# Side-chain requirements of a minibinder for a Streptomyces NTF2 family protein

A binder for this site has to cover nonpolar side chains while accommodating the charged residues and exposed backbone beside them. The target, a nuclear transport factor 2 (NTF2) family protein from Streptomyces, presents a largely hydrophobic helix next to a strand and an acidic loop rich in glycine and proline.

Target sequence: MPKISAADVVEIHQVLGLFTHVMDNMELDALHLVVTEDVVIDPVGEGESDPEPIHGRETFRGLVALRTGAAADHHTLDPVVLVDEDGTVRARSRFLAVGPDGSVSNGEYRDVLRRTPEGWRISYRRAFHRKPLVVAPSAGLPSGAWGAHSGNVPTLS

Starting 77-residue minibinder: GIDLSDFLRFLEAFAENNPKLPPFREFADALRNGNPSDEILRRFIRFLRRQLKFFFGLSEDDLDDIERRIRRLVRSR

The predicted pose of the binder on its target:
């Protein structure tokens, strides 16, 4: 079962950041450095029926390759690595995407990471669009949002 | 740009890895065997636009442009 070290957390952060460079720069020959061959990309729609998930790295590569010209620059922010009781490694991060017209999209990623012989890779990514909350400062986040099912903070060694 | 052979490879890979997503399988089959019907093309385009918008935050103008490129590619068969 995977235990993660501080070095593992650093490598996972590298993978999350590299995903953005690979995608935004269309460096798709490097996609194998960031996602597994059987990756699942599972988008969440903006208040409509969810789009269907995309299965497979080569399928996702082809989808990305349809994008031409200037596109949004994505910035992955505030990554948090989580380890479930069964050893599953997950990450939650925010993203900001700056469009060619200077507009900003706000969201977050929820990822599952898999340790492979070549290093850590994203095996599942779900992306959410976010609207900033208008919330009183005393409104707390549910404790379950950070792994209440496991009760754990990632073990760093 | 998109060329037809690369596009067909993408569609075949998609259909193989996503057998439960009818729009891609339908479209890949139709494109391989001839021009797809307007209905098949519309379903594929609707699905594709949703995925691209979600993953890349593309504007409606950008999505329209990509749709036009796909439609031109299909008609160039």
């Amino acid at each position: 079962m995977p235990k993660i070290s501080a070095a593992d957390v650093v490598e996972i952060h590298q993978v999350l950041g590299l995903f953005t460079h690979v995608m935004d720069n269309m460096e798709l020959d490097a996609l194998h450095l960031v996602v597994t061959e059987d990756v699942v990309i599972d988008p969440v729609g903006e208040g409509e029926s969810d789009p269907e998930p995309i299965h497979g790295r080569e399928t996702f590569r082809g989808l990305v390759a349809l994008r031409t010209g200037a596109a949004a620059d994505h910035h992955t922010l505030d990554p948090v690595v989580l380890v479930d009781e069964d050893g599953t490694v997950r990450a939650r991060s925010r993203f900001l995407a700056v469009g060619p017209d200077g507009s900003v999209s706000n969201g977050e990623y929820r990822d599952v990471l898999r340790r492979t012989p070549e290093g850590w890779r994203i095996s599942y990514r779900r992306a959410f669009h976010r609207k900033p909350l208008v919330v009183a400062p005393s409104a707390g986040l549910p404790s379950g949002a950070w792994g209440a099912h496991s009760g754990n903070v990632p073990t760093l060694s | 740009g998109i060329d037809l052979s690369d596009f067909l490879r993408f569609l075949e890979a998609f259909a193989e890895n996503n057998p439960k997503l009818p729009p891609f399988r339908e479209f890949a089959d139709a494109l391989r065997n001839g021009n797809p019907s307007d209905e098949i093309l519309r379903r594929f385009i609707r699905f594709l636009r949703r995925q691209l918008k979600f993953f890349f935050g593309l504007s409606e103008d950008d999505l329209d442009d990509i749709e036009r490129r796909i439609r031109r590619l299909v008609r160039s068969r």

Every structure and effect reported here is computed, not measured. Each design is compared with the parent sequence, meaning the best one found up to that point. Target residues are labelled as such, and all others belong to the binder.

## Central helices and periphery

Consider F54→Y/D65→N. F54, on helix 3, lies against target P43, V44, A127 and H129, while D65, on helix 4, has no stable partner. Predicted affinity is neither raised nor lowered, so the parent sequence stays. Y54 shifts to target G45 and P51, apparently trading one patch for a comparable one.

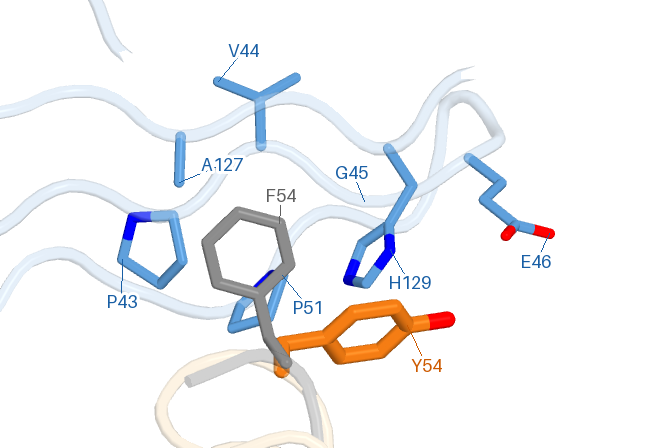
F54→Y near target P43, V44, G45 and P51, with the old side chain gray, the new one orange and target residues blue. The close-ups each come from a single predicted structure, whose polar contacts are dashed; the description keeps to bonds found in a majority of the models.

The next design makes the peripheral D65→N substitution alone. In silico, its affinity is on par with the parent sequence, and it is not kept. N65 only grazes target T68, which suggests that the charge here matters little.

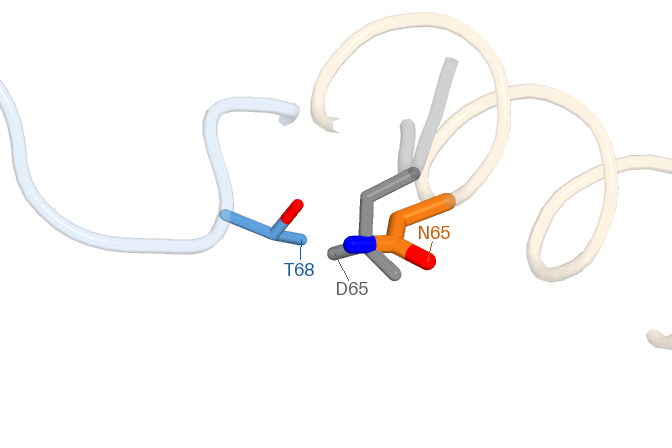
D65→N with target T68.

F14→E/L52→N replaces a helix 1 ring resting on target I54 and T59 and a helix 3 leucine touching target L63. Following these substitutions, predicted binding is reduced, and both are dropped. No reliable bound arrangement emerges. Polar groups probably suit this nonpolar surface poorly, although the two effects cannot be separated.

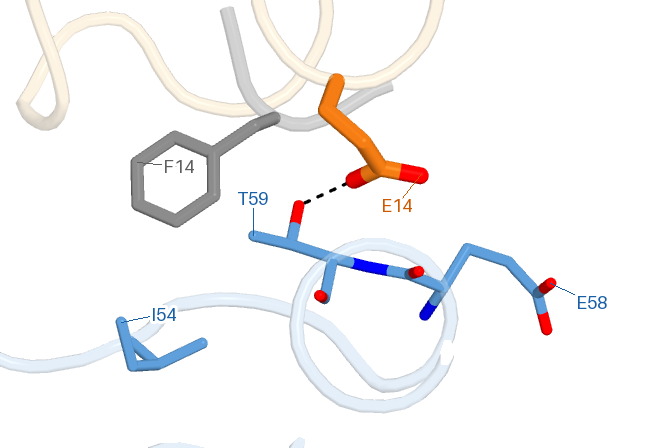
F14→E with target I54, E58 and T59.

G1→A alters the N-terminus, which has no lasting contact with the target. This design will presumably bind on par with the parent sequence, which is retained. A1 also finds no partner, and small contact changes at F7, F54 and F56 have no evident net effect.

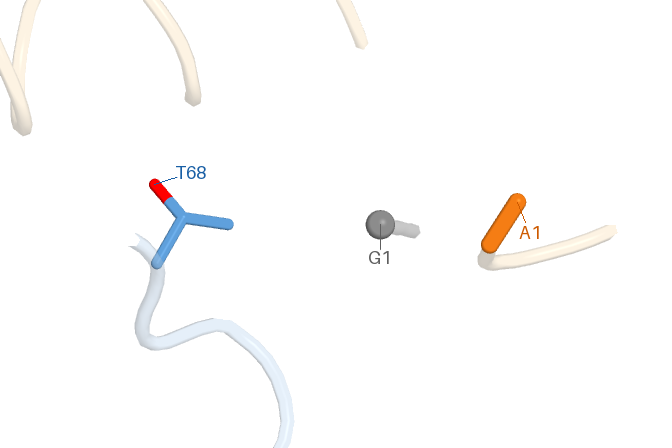
G1→A with target T68.

## Along the target's helix and acidic loop

Consider A13→I/F54→Y. On helix 1, A13 forms a backbone hydrogen bond to target T59, while F54 covers the patch around target P43 and V44. Predicted affinity is raised, and this design becomes the parent sequence. I13 leans on target E58, Y54 meets target G45 and P51, and F56 gains target F60 and L63. Because F54→Y gives no benefit in its earlier pairing, the larger surface of isoleucine is the likelier cause, though it is not tested alone.

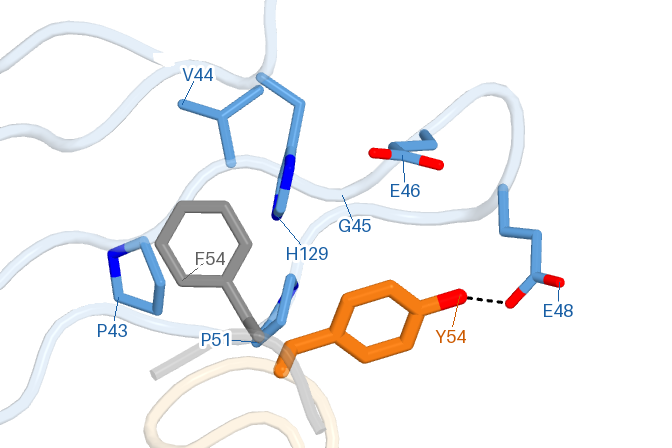
F54→Y with target P43, V44, G45 and P51.

R50→W/F55→Y changes helix 3, where R50 hydrogen-bonds to the backbone of target S49 and F55 sits among target I41, P43, I54, F60 and L63. In silico, affinity declines, and the pair is discarded. W50 rests on target P51, while Y55 hydrogen-bonds to the backbone of target I41, E52 and I54. These bonds may not repay the cost of burying a hydroxyl, or the loss of arginine may be responsible.

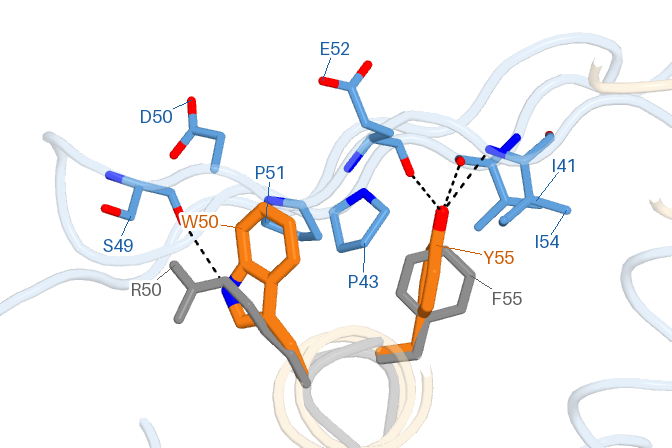
R50→W/F55→Y with target I41, S49, P51, E52 and I54.

N17→D/D62→E involves a helix 1 hydrogen bond to target T59 and a helix 4 residue that skims target T68 and A70. Following the change, modelled binding is enhanced, and both substitutions are carried forward. D17 keeps the hydrogen bond, and E62 only brushes target T68, G69 and A70. Such similar contacts do not explain the gain.

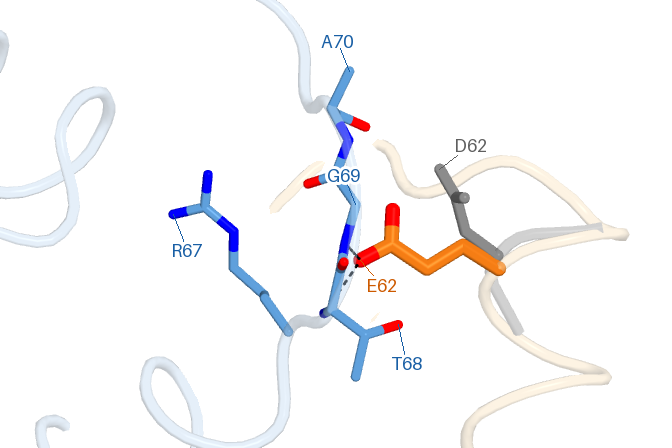
D62→E with target R67, T68, G69 and A70.

## Helix 3 and its surroundings

D29→E/F55→S alters a helix 2 residue with no steady partner and removes the ring from the cluster around target I41 and F60. The design will presumably bind about as well as the parent sequence, and it is not adopted. E29 remains free and S55 scarcely reaches target P43. Q51 now meets target I54 and may partly compensate, so an aromatic ring at position 55 appears dispensable.

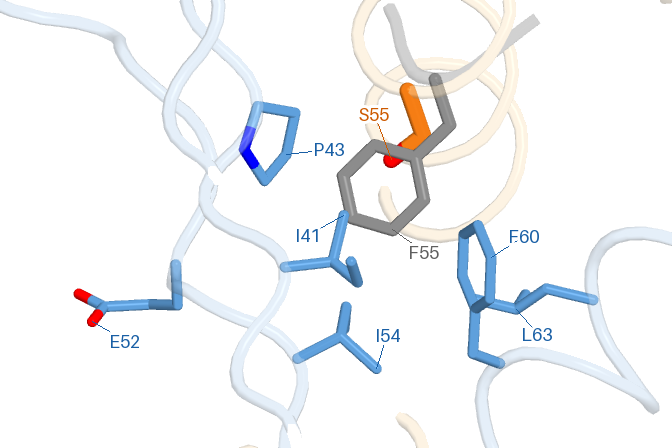
F55→S with target I41, P43, I54, F60 and L63.

Consider Y54→D/L58→F, where Y54 covers target P43, G45 and P51 and the loop residue L58 touches target R67. Predicted affinity is lowered, and the parent sequence stands. D54 retains only target G45. F58 adds target L66 and E62 forms a salt bridge with target R67, but D17 loses its hydrogen bond, and F10 and F55 lose some packing. A carboxylate replacing a ring beside an acidic loop is one plausible cause.

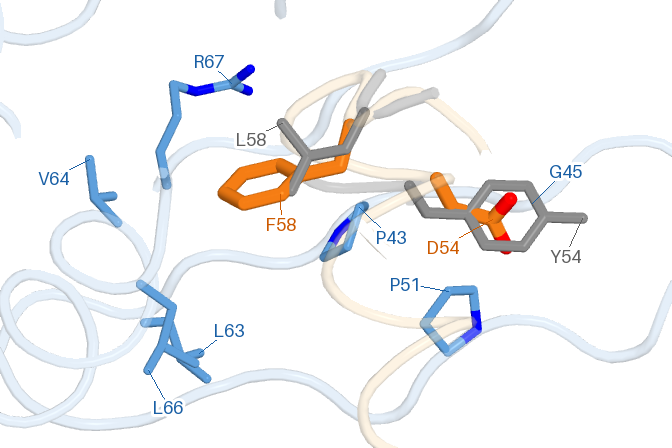
Y54→D/L58→F with target P43, G45, P51, L66 and R67.

L52→A/Y54→H shortens the leucine on target L63 and replaces the same tyrosine on the acidic loop. In silico, affinity declines steeply, and neither substitution survives. A52 has no stable contact, and H54 reaches only target P51. Lost nonpolar packing at either or both positions probably accounts for the fall.

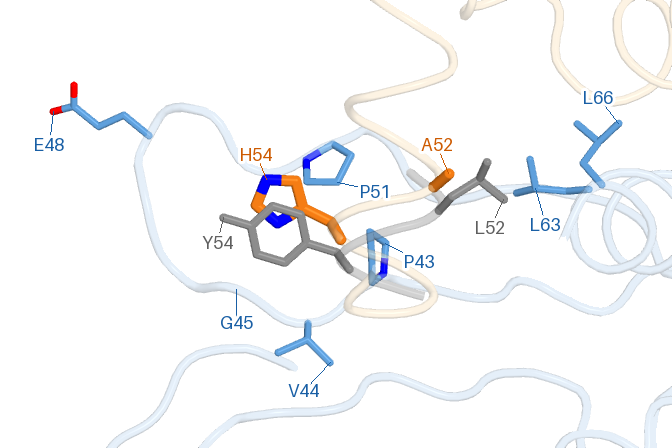
L52→A/Y54→H with target P43, G45, P51 and L63.

F55→M/E62→N replaces the ring in the hydrophobic cluster and the glutamate skimming target T68 to A70. Following these substitutions, predicted binding is enhanced, giving a new parent sequence. M55 keeps the ring's partners, N62 lightly touches target T68, and Q51 settles against target P51 and E52. Flexible methionine may fit the cluster more comfortably, but removing the negative charge could also contribute.

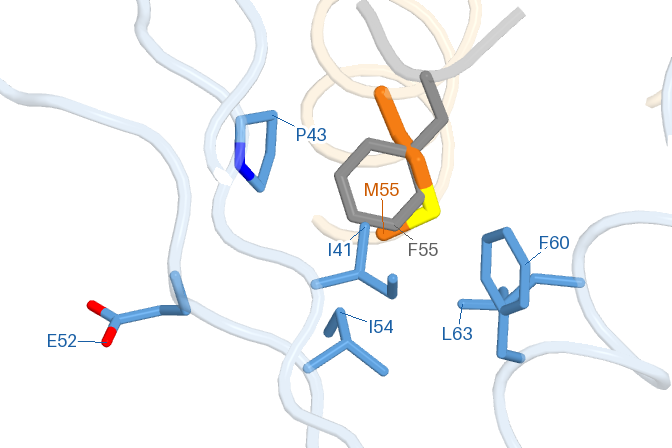
F55→M with target I41, P43, I54, F60 and L63.

## Helix 1, its adjoining loop and the end of helix 3

N18→Q lengthens a loop residue that lies against target H55 and hydrogen-bonds to its backbone. This design is expected to bind far more weakly than the parent sequence and is set aside. Q18 keeps those interactions and adds a hydrogen bond to target T59, while F7 replaces I66 against target L66. The contacts do not explain so large a loss, although the extra methylene may strain a close fit.

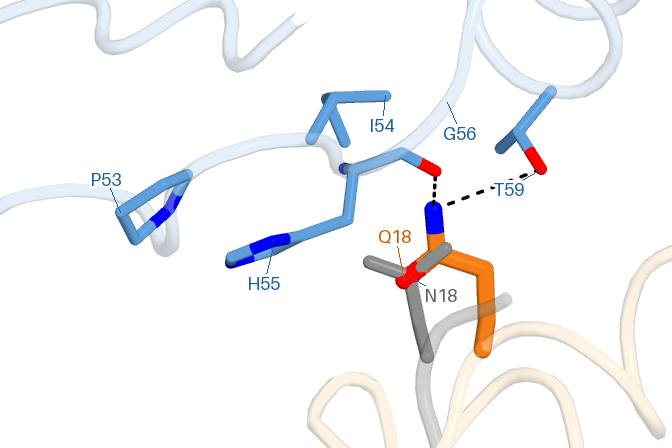
N18→Q with target I54, H55 and T59.

Consider F14→N, which removes the ring spanning target I54, T59 and L63. Predicted affinity is greatly lowered, so phenylalanine stays. N14 touches only target T59, and F47 and Q51 lose packing against the acidic loop. New hydrogen bonds from N18 and N62 seemingly cannot replace the buried hydrophobic surface.

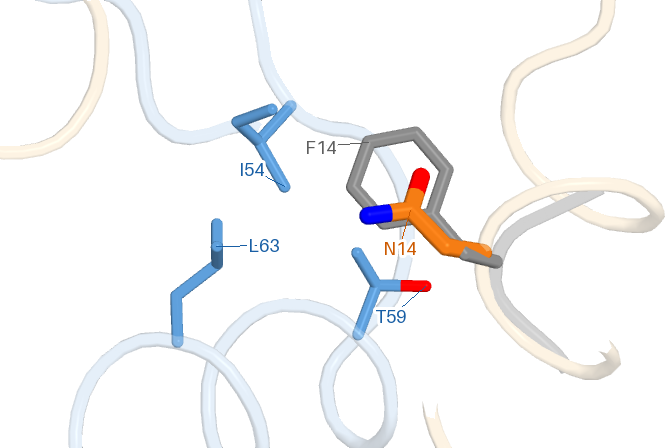
F14→N with target I54, T59 and L63.

N18→Q/F56→V alters the partner of target H55 together with a helix 3 ring that contacts target M23, F60, L63, V64 and R67. In silico, affinity declines sharply, and the pair is rejected. The binder cannot be placed with confidence. Since N18→Q alone causes a large loss, the result says little about valine.

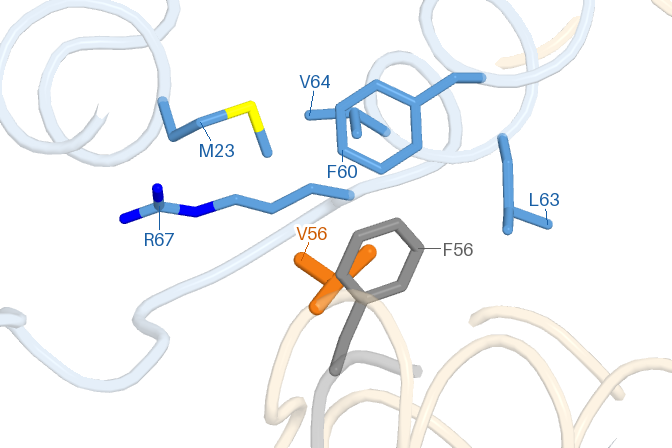
F56→V with target M23, F60, L63, V64 and R67.

F14→N/R69→S replaces the ring on target I54, T59 and L63, along with a helix 4 arginine lying against target T68. Following this change, computed binding is much reduced, and the parent sequence is kept. N14 again reaches only target T59, S69 has no steady partner, and I13, D17 and F47 lose contacts. F14→N could account for the loss by itself, leaving the role of R69 unresolved.

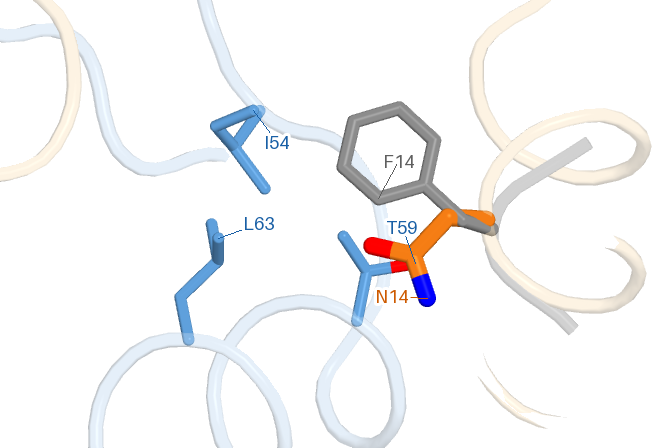
F14→N with target I54, T59 and L63.

F56→I puts a smaller, branched side chain in place of the ring between target M23, F60, L63, V64 and R67. The design will presumably show binding on par with the parent sequence, and it is not carried forward. I56 touches only target V64, while Y54 gains target P43 and N62 gains target G69. Either these shifts compensate, or the ring contributes less than its broad contacts suggest.

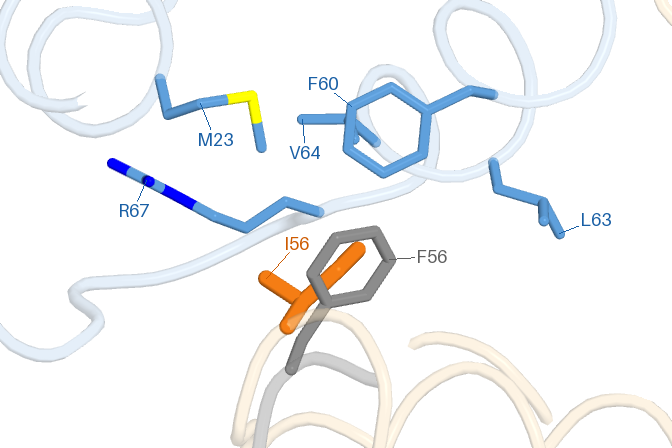
F56→I with target M23, F60, L63, V64 and R67.

Consider F10→M, at a helix 1 position lying over target G62, L63 and L66. Predicted affinity is raised relative to the parent sequence, and the substitution is kept. M10 covers target G62 and L66, F14 shifts from target I54 to target G62, F24 reaches target I54, and N18 adds a hydrogen bond to target T59. The slimmer, flexible chain probably lets helix 1 settle more favorably against the target helix, where glycine leaves room for close approach.

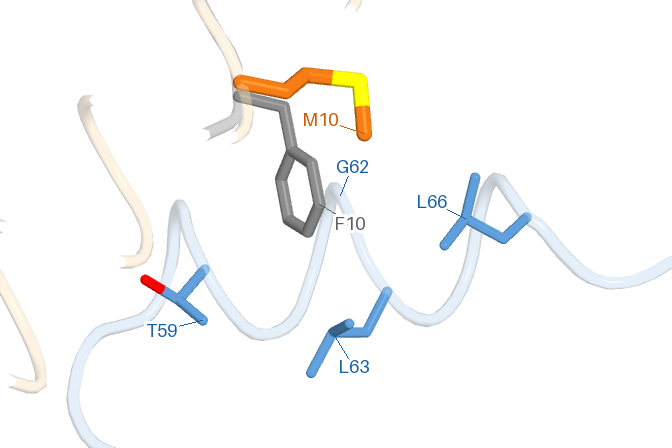
F10→M with target T59, G62, L63 and L66.

## The whole interface

The best design carries F10→M/A13→I/N17→D/F54→Y/F55→M/D62→N relative to the start. Its interface is modelled with confidence, and its predicted binding is far better than that of the starting design.

Final sequence: GIDLSDFLRMLEIFAEDNPKLPPFREFADALRNGNPSDEILRRFIRFLRRQLKYMFGLSEDNLDDIERRIRRLVRSR

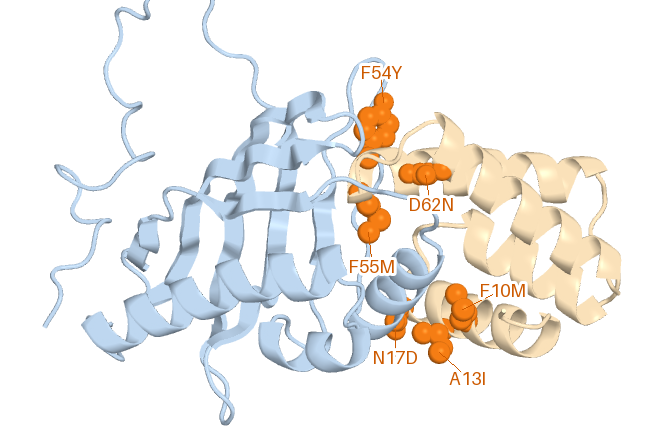
The final complex, with the target pale blue, the binder pale orange and side chains that differ from the start as orange spheres.

The predictions favor hydrophobic coverage of the target helix around target G62, L63 and L66, bordered by short hydrogen-bonding side chains. Single substitutions give the clearest preferences: a large nonpolar residue such as phenylalanine at binder position 14, methionine over phenylalanine at 10, and asparagine over glutamine at 18, facing target H55.

Paired substitutions give more tentative support to isoleucine at 13, aspartate at 17 facing target T59, leucine at 52 on target L63, tyrosine or phenylalanine at 54 along the acidic loop, methionine at 55 and asparagine at 62. Position 56 accepts phenylalanine or isoleucine, and the changes tried at 1 and 65 make little difference.

The predictions disfavor polar residues at 14 and a longer amide at 18. With less certainty, they also disfavor small or polar residues at 52, aspartate or histidine at 54, and tryptophan at 50 combined with tyrosine at 55. Additional hydrogen bonds do not by themselves signal stronger predicted binding at this site.